# A nanobody against a ricin B lectin domain-containing protein

The target is a ricin B lectin domain-containing protein from Crepidotus variabilis.

Target sequence: MSPLNSGRYFIKSAGADKFVGRARVEDRSLNPKRVILRAEDGETPVFELKDQGKTFEIVIGGGSAASINDKVSAVLMPEEPAQQWIIEEVPQSGSNKYLIMDSQKDGGWVLPDDAPETQLVVRPLIATKSLPPQYPPNQVWEIVPVN

Starting nanobody, numbered sequentially along the chain: QVQLVESGGGLVQAGGSLRLSCAVSGRTSSLNSMGWFRQAPGKEREFVAGIRRTSGITYVADSAKGRFTISRDNAKNSVYLQMDSLKPEDTALYYCAASTNILTGSYFIDEFISYWGQGTQVTVSS

The two are predicted to dock like this:
Amino acid sequence: MSPLNSGRYFIKSAGADKFVGRARVEDRSLNPKRVILRAEDGETPVFELKDQGKTFEIVIGGGSAASINDKVSAVLMPEEPAQQWIIEEVPQSGSNKYLIMDSQKDGGWVLPDDAPETQLVVRPLIATKSLPPQYPPNQVWEIVPVN
Amino acid sequence: QVQLVESGGGLVQAGGSLRLSCAVSGRTSSLNSMGWFRQAPGKEREFVAGIRRTSGITYVADSAKGRFTISRDNAKNSVYLQMDSLKPEDTALYYCAASTNILTGSYFIDEFISYWGQGTQVTVSS
Repeated sequence: MSPLNSGRYFIKSAGADKFVGRARVEDRSLNPKRVILRAEDGETPVFELKDQGKTFEIVIGGGSAASINDKVSAVLMPEEPAQQWIIEEVPQSGSNKYLIMDSQKDGGWVLPDDAPETQLVVRPLIATKSLPPQYPPNQVWEIVPVN
Repeated sequence: QVQLVESGGGLVQAGGSLRLSCAVSGRTSSLNSMGWFRQAPGKEREFVAGIRRTSGITYVADSAKGRFTISRDNAKNSVYLQMDSLKPEDTALYYCAASTNILTGSYFIDEFISYWGQGTQVTVSS
């Protein structure tokens, strides 16, 4: 269960220590847009989290975050219902640290490379066998309120 | 497949220097972090130094800080550990390590390492 409420948030890769979001420049179509590791170049992207009880809809720029071919995209014309995400706190990784997983917990958001403009992917998550488990930082997301 | 081959180990007197090399071959494009671990007899393997592929940010364990420097040569697909001011306590089998994960500081742990070399022995005599 996540302590997050519906609201506006920044999302940062714990691994790269950089924000994620949609690109500054995109085509003007209604096709899905990439959700990427941002260079530090302009305004910080803002996500809207919509609490659905046990899951969230994650929205950026009016597009709902979804896995398309195992990549995270913002879908401007979403199918009903929009893809849901489990956002689970990881206090052992520090303040405001989370995993973002599909509703089946089969996979989650992963930064596959820390080069700017790299698109986020959805992959099975790995963890240590310890209690509490530890996660590689590129699977961990810092989610903080915009205000 | 990825293979890691260490070299540069040997016997050196206390206060001396050695430079370890790790040659990386195979499918290297997915490697995001590399580093060095060491294991002294009767002790657990411990992190020594690490480096991130894209950013080049380095991490050095407290026991080695100020004495060891990690670097890489992209053209040669190689990673180096320059070890200065060596002490008898540095005697260990040194392993090159690589990870497909983006690792920082304390996250350089065995469980997050994807590939290991076979190790090169460093022996520091008093």

All structures and binding effects described here were computed, and none was measured.

## CDR3 and the neighbouring CDR2

The first design put glycine in place of Asn101, in the nanobody's CDR3, and its predicted affinity was far lower than that of the starting design. The asparagine had rested against the target's Pro136, whereas the mutant could not be placed reliably on the target at all. Glycine has no side chain and lets the backbone move more freely, so it may have both removed a contact and loosened the loop.

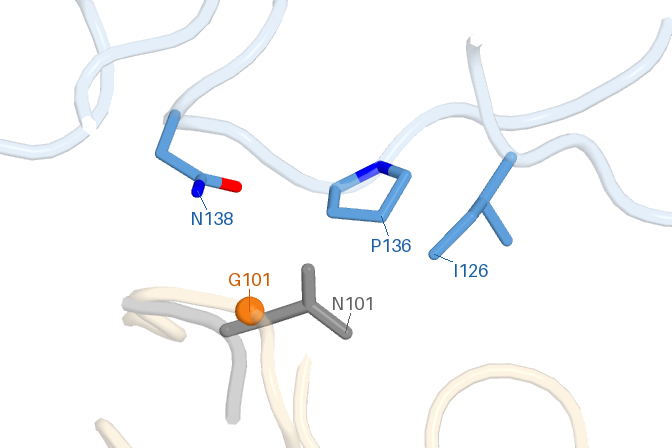
Glycine in place of Asn101 near target Ile126, Pro136 and Asn138, with the old side chain in gray, the new one in orange and target residues in blue. These views use one predicted model apiece and draw its polar contacts as dashes; the text goes by what most predictions agree on, which may be fewer bonds.

Phenylalanine in place of Ile109, further along CDR3, was predicted to strengthen binding greatly. Isoleucine had only grazed the target's Thr128, but the ring lay against both Thr128 and Gln134. Nearby, the binder's Thr104 met target Pro137, and its Phe112 traded a contact with target Gln134 for one with Ala127. A longer, flatter side chain probably covered surface that isoleucine could not reach. This became the best design so far, and Phe109 was carried forward.

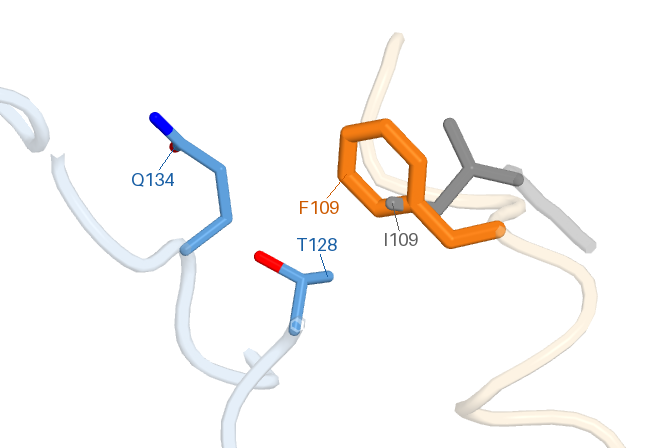
Phenylalanine in place of Ile109, beside target Thr128 and Gln134.

In CDR2, serine in place of Thr54 left predicted binding essentially unchanged. Both residues carry a hydroxyl, and both hydrogen-bonded to the target's Asp114, which suggests that threonine's extra methyl group mattered little. The binder's Phe112 also regained its contact with target Gln134. The mutation was not kept.

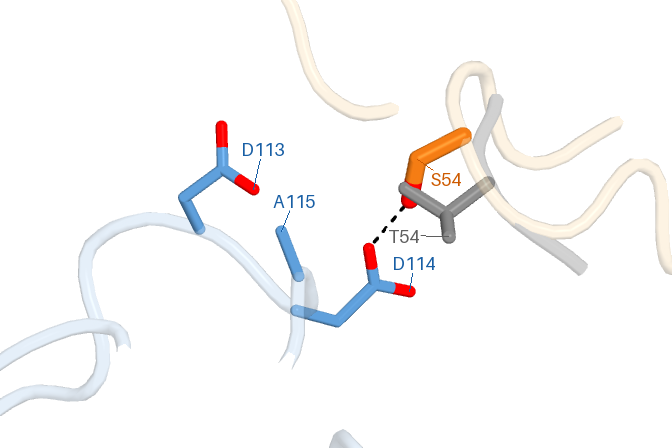
Serine in place of Thr54, with target Asp113, Asp114 and Ala115.

With glycine in place of Phe109, predicted binding was much weaker than for the best design so far. The ring that had covered target Thr128 and Gln134 was gone, and no dependable binding arrangement emerged. Isoleucine, phenylalanine and glycine together suggested that this position benefits from a large nonpolar side chain, so Phe109 stayed.

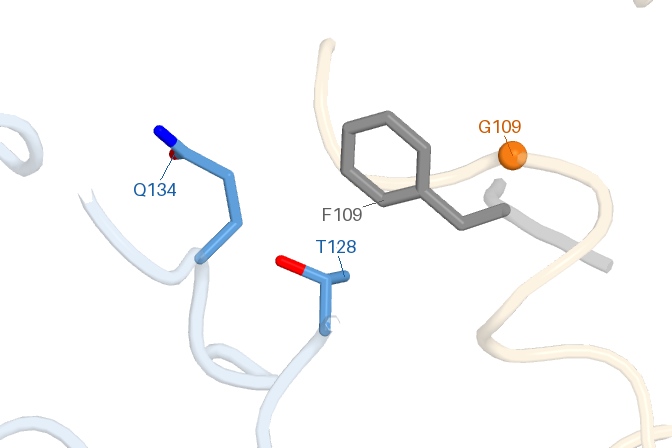
Glycine in place of Phe109, next to target Thr128 and Gln134.

## The surfaces around target Pro137 and Asp113

Lysine in place of Tyr107, in CDR3, was predicted to diminish binding sharply. The tyrosine had leaned on the target's Pro137. Lysine still touched that proline and added a hydrogen bond to target Gln134, but the binder's Ile102 lost a backbone hydrogen bond to target Asn138. Aromatic rings often stack well on proline, and a flexible, charged chain was probably a poor substitute despite its new bond. Tyrosine was retained.

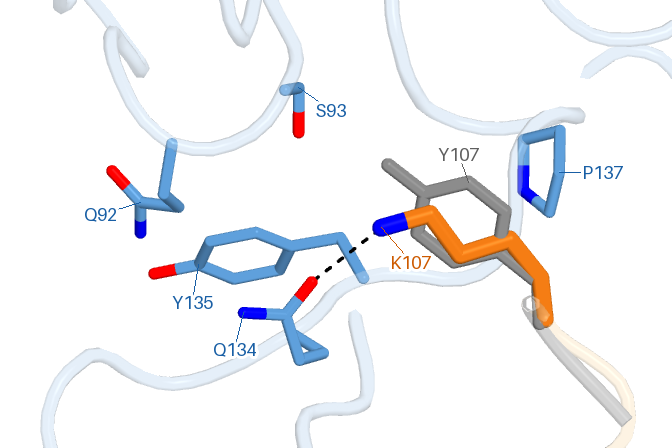
Lysine in place of Tyr107, among target residues including Ser93, Gln134 and Pro137.

The next design combined tyrosine in place of Arg53, in CDR2, with valine in place of Ile102, in CDR3, and it scored far below the best design so far in the predictions. Arg53 had formed a salt bridge with target Asp113, while Ile102 had nestled among target Gly15, Leu111, Asp113, Asp114 and Asn138. The mutant's position on the target was uncertain. Losing the positive charge or shortening the nonpolar side chain could each have been responsible, and neither mutation was kept.

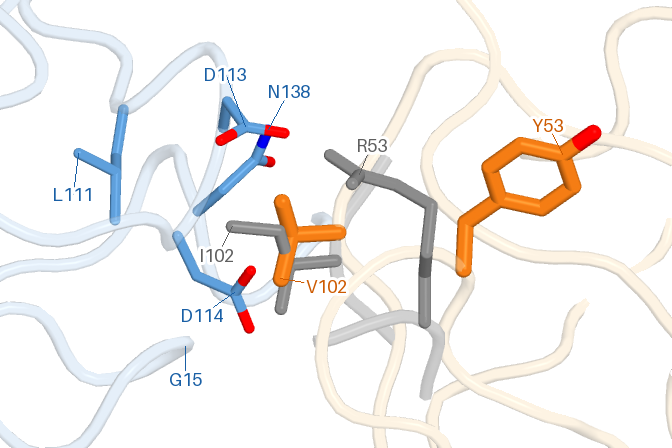
Valine in place of Ile102 and tyrosine in place of Arg53, with target Gly15, Leu111, Asp113, Asp114 and Asn138.

Predicted affinity was much lower with aspartate in place of Tyr107. No trustworthy complex was obtained, so nothing could be said about what replaced the ring's contact with target Pro137. Aspartate is short and holds water tightly, which makes it an unlikely partner for a proline ring. Since lysine had also fared badly, neither sign of charge seemed to suit this spot, and Tyr107 remained.

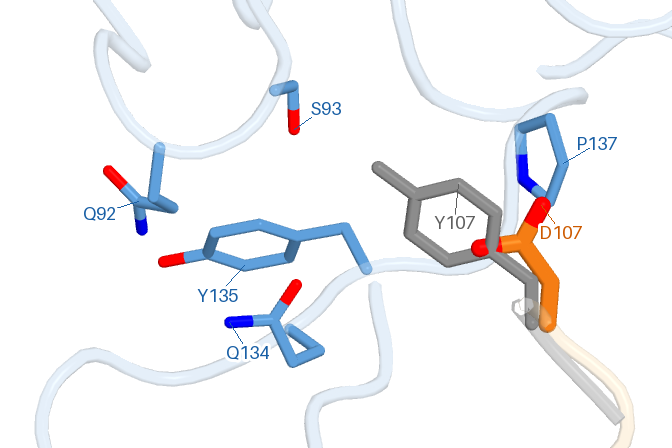
Aspartate in place of Tyr107, near target Ser93, Gln134 and Pro137.

Two CDR3 mutations together, glutamine in place of Thr104 and asparagine in place of Phe112, were predicted to weaken binding severely. Thr104 had touched target Pro137, and Phe112 had spread across target Ile126, Ala127, Thr128, Tyr135 and Pro136. The new design found no convincing fit. A small polar amide would be expected to cover that largely nonpolar patch poorly, although the glutamine's share in the result could not be separated out. Both were set aside.

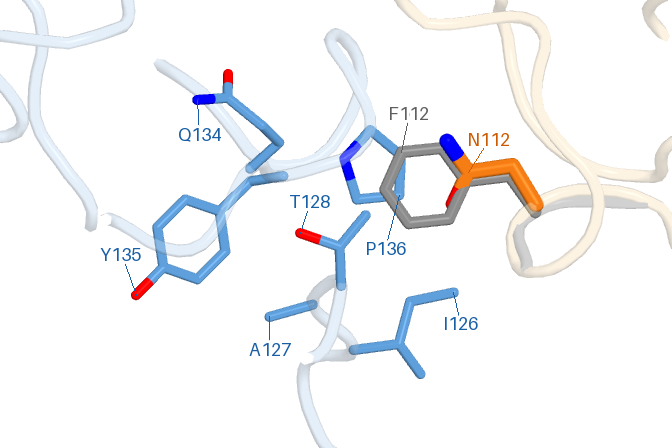
Asparagine in place of Phe112, laid onto the earlier design's pose, with target Ile126, Ala127, Thr128, Gln134, Tyr135 and Pro136.

Threonine in place of Ser29, in CDR1, made no real difference to predicted affinity. Serine had only brushed the target's Asp113, and threonine made no lasting contact. The position appeared to lie at the margin of the interface, where an added methyl group had little to act on. Serine stayed.

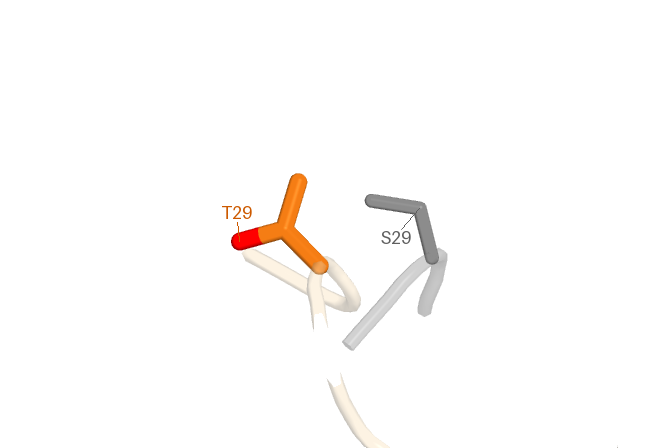
Threonine in place of Ser29, with no target residue close enough to be drawn.

When serine in place of Thr54 was paired with serine in place of Tyr107, predicted binding was weaker. Ser54 kept the hydrogen bond to target Asp114, and Ser107 still touched target Pro137. Elsewhere, the binder's Leu103 met target Pro136 and its Phe112 met target Gln134. Because Ser54 alone had been neutral in this same background, the loss probably came from removing the tyrosine ring. The drop was milder than with either charged residue at 107, but the pair was not carried forward.

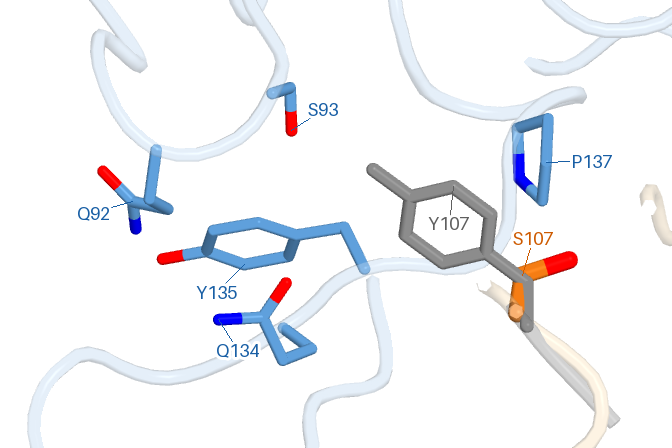
Serine in place of Tyr107, near target Ser93, Gln134 and Pro137.

## CDR1 beside target Pro112

Proline in place of Asn32, in CDR1, was predicted to boost binding. Asparagine had hydrogen-bonded to the backbone of target Pro112, whereas proline only skimmed target Pro112 and Asp113, so the local contacts did not explain the gain.

The wider interface had shifted, however. The binder's Thr54 moved its hydrogen bond from target Asp114 to Asp113, its Ser55 bonded to Asp114, and its Thr100 formed a backbone hydrogen bond with target Arg123. The salt bridge from binder Arg53 to target Asp113 disappeared, as did the contact between binder Ile102 and target Gly15. Proline restricts the backbone and may have helped the loops settle differently. This became the best design so far, carrying Pro32 and Phe109.

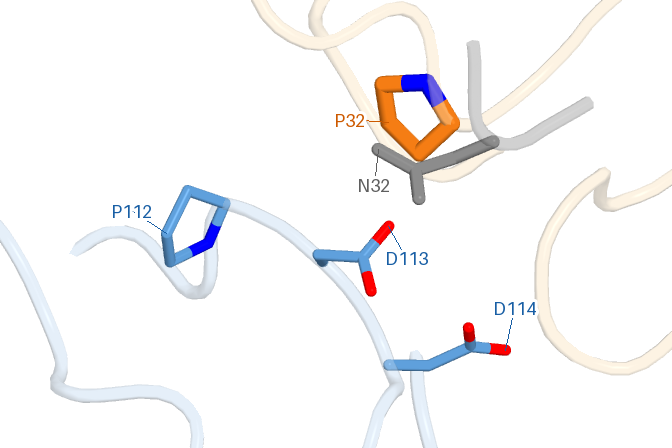
Proline in place of Asn32, beside target Pro112, Asp113 and Asp114.

Valine in place of Pro32 gave a lower predicted affinity. It sat more firmly against target Asp113 than proline had, but the backbone hydrogen bond from binder Ile102 to target Asn138 was lost. Closer contact was evidently not enough, which fitted the idea that proline contributed through loop shape. Pro32 was retained.

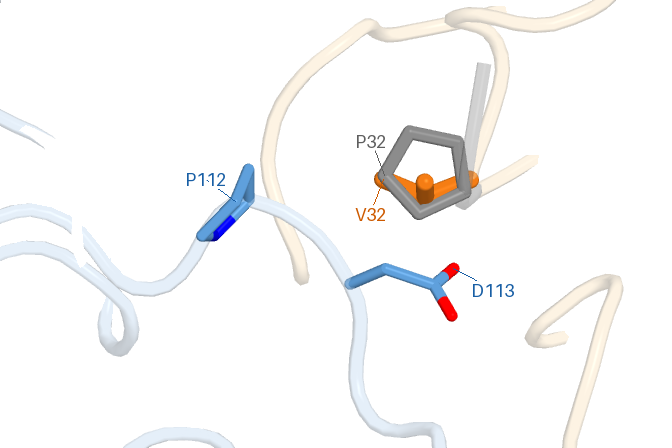
Valine in place of Pro32, with target Pro112 and Asp113.

## The CDR3 residues facing target Asn138

A design with valine in place of Asn101 scored far below the best design so far in predicted binding. By this stage the asparagine hydrogen-bonded to target Arg123 and Asn138 as well as resting against Pro136 and Asn138. With valine, the complex could not be modelled with any certainty. Neither valine nor the earlier glycine can form side-chain hydrogen bonds, so the amide's shape and polarity probably both mattered. Asn101 stayed.

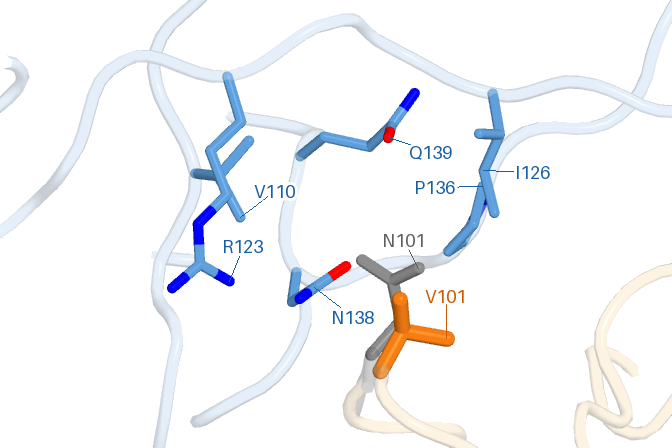
Valine in place of Asn101, among target residues including Arg123, Pro136 and Asn138.

Serine in place of Ile102 was predicted to weaken binding drastically. Isoleucine had fitted against target Leu111, Asp113, Asp114 and Asn138, with its backbone bonded to Asn138, and the mutant had no well-defined placement. Although several of those neighbours are polar, their carbon atoms can still line a niche for a nonpolar group. Serine probably left that space unfilled, and it was not kept.

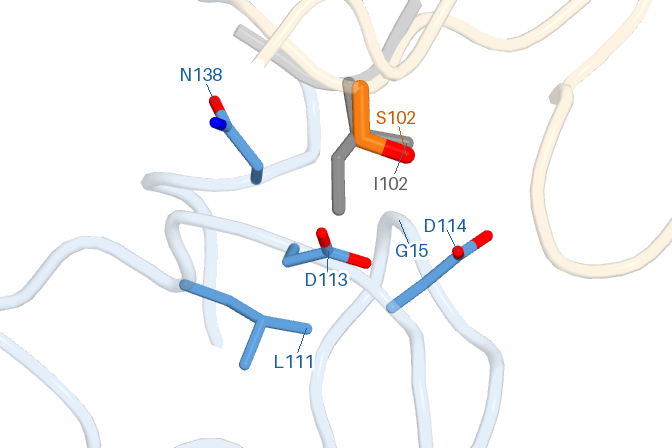
Serine in place of Ile102, with target Gly15, Leu111, Asp113, Asp114 and Asn138.

Predicted binding was also far weaker with glutamate in place of Pro32 and leucine in place of Ile102. Where proline had made light contact, glutamate pressed on target Asp113 and brought like charges together. Leucine still touched target Leu111, Asp114 and Asn138, but lacked isoleucine's contact with Asp113 and its backbone bond to Asn138. Hydrogen bonds from binder Thr54 to target Asp113, and from binder Thr100 and Asn101 to target Arg123, vanished too. Repulsion and altered side-chain branching were both plausible causes, and neither mutation went forward.

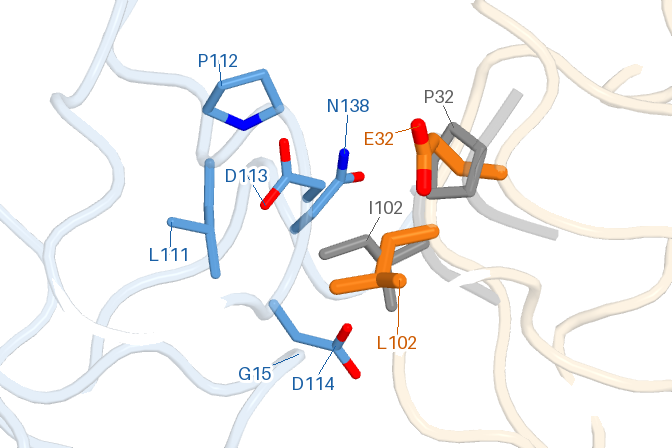
Leucine in place of Ile102 and glutamate in place of Pro32, with target residues including Leu111, Pro112, Asp113 and Asn138.

## CDR2 and target Asp114

Glycine in place of Ser55, in CDR2, was predicted to diminish binding. Serine had hydrogen-bonded to target Asp114, while glycine made no persistent contact. The binder's Thr54 switched its bond back to Asp114 and left target Ala115, and binder Ser30 and Arg53 engaged target Asp113 through a hydrogen bond and a salt bridge, respectively. These replacements apparently did not make up for the missing hydroxyl or a more flexible loop, so Ser55 remained.

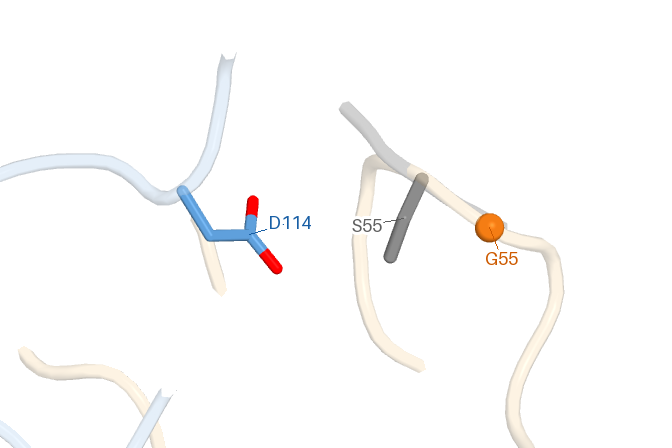
Glycine in place of Ser55, next to target Asp114.

With threonine in place of Arg52 and serine in place of Thr54, both in CDR2, predicted affinity was higher. Arginine had formed a salt bridge with target Asp114 and a hydrogen bond to the backbone of target Gly15; threonine instead hydrogen-bonded to Asp114. Ser54 kept the bond to target Asp113 and lay against Asp114 and Ala115. The binder's Ser55 added a backbone bond to Asp114 and its Pro32 settled onto target Pro112, while its Thr104 left target Pro137.

Short hydroxyl-bearing side chains may have let the loop close more snugly around Asp114. Ser54 alone had been neutral, but that was before Pro32 arrived, so the gain could be credited only to the pair. Both were kept.

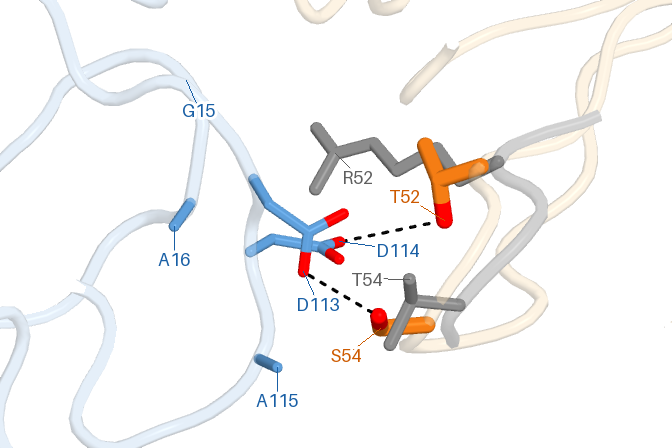
Serine in place of Thr54 and threonine in place of Arg52, with target Gly15, Ala16, Asp113, Asp114 and Ala115.

## The whole interface

That last design was the best overall, carrying Pro32, Thr52, Ser54 and Phe109. Its predicted binding was far stronger than that of the starting nanobody, and its interface was modelled with confidence.

Final sequence: QVQLVESGGGLVQAGGSLRLSCAVSGRTSSLPSMGWFRQAPGKEREFVAGITRSSGITYVADSAKGRFTISRDNAKNSVYLQMDSLKPEDTALYYCAASTNILTGSYFFDEFISYWGQGTQVTVSS

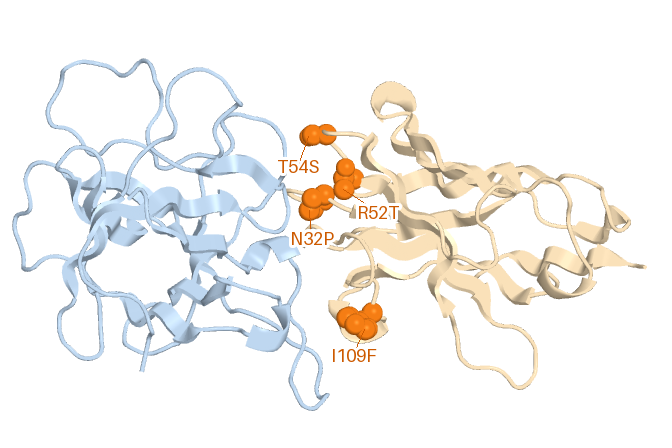
The final complex, with the target in pale blue, the binder in pale orange and the side chains that differ from the start as orange spheres.

Against the target's stretch from Ile126 to Pro137, the predictions favored aromatic rings on the binder: Phe109 over target Thr128 and Gln134, and Tyr107 against target Pro137. The binder's Phe112 also made broad contact there, though it was only changed alongside another residue. Near target Asn138, they favored the amide of binder Asn101, which also reached target Arg123, and the branched nonpolar side chain of binder Ile102, beside target Leu111.

Around target Asp113 and Asp114, the predictions favored small hydrogen-bond donors at binder positions 52, 54 and 55, with proline at 32. Salt bridges to these aspartates proved dispensable in the models.

The computed results argued against glycine at binder positions 55, 101 and 109, valine at 32 or 101, serine at 102, and a charged or small side chain at 107. An acidic residue facing target Asp113 also looked unfavorable, although it was never tested alone.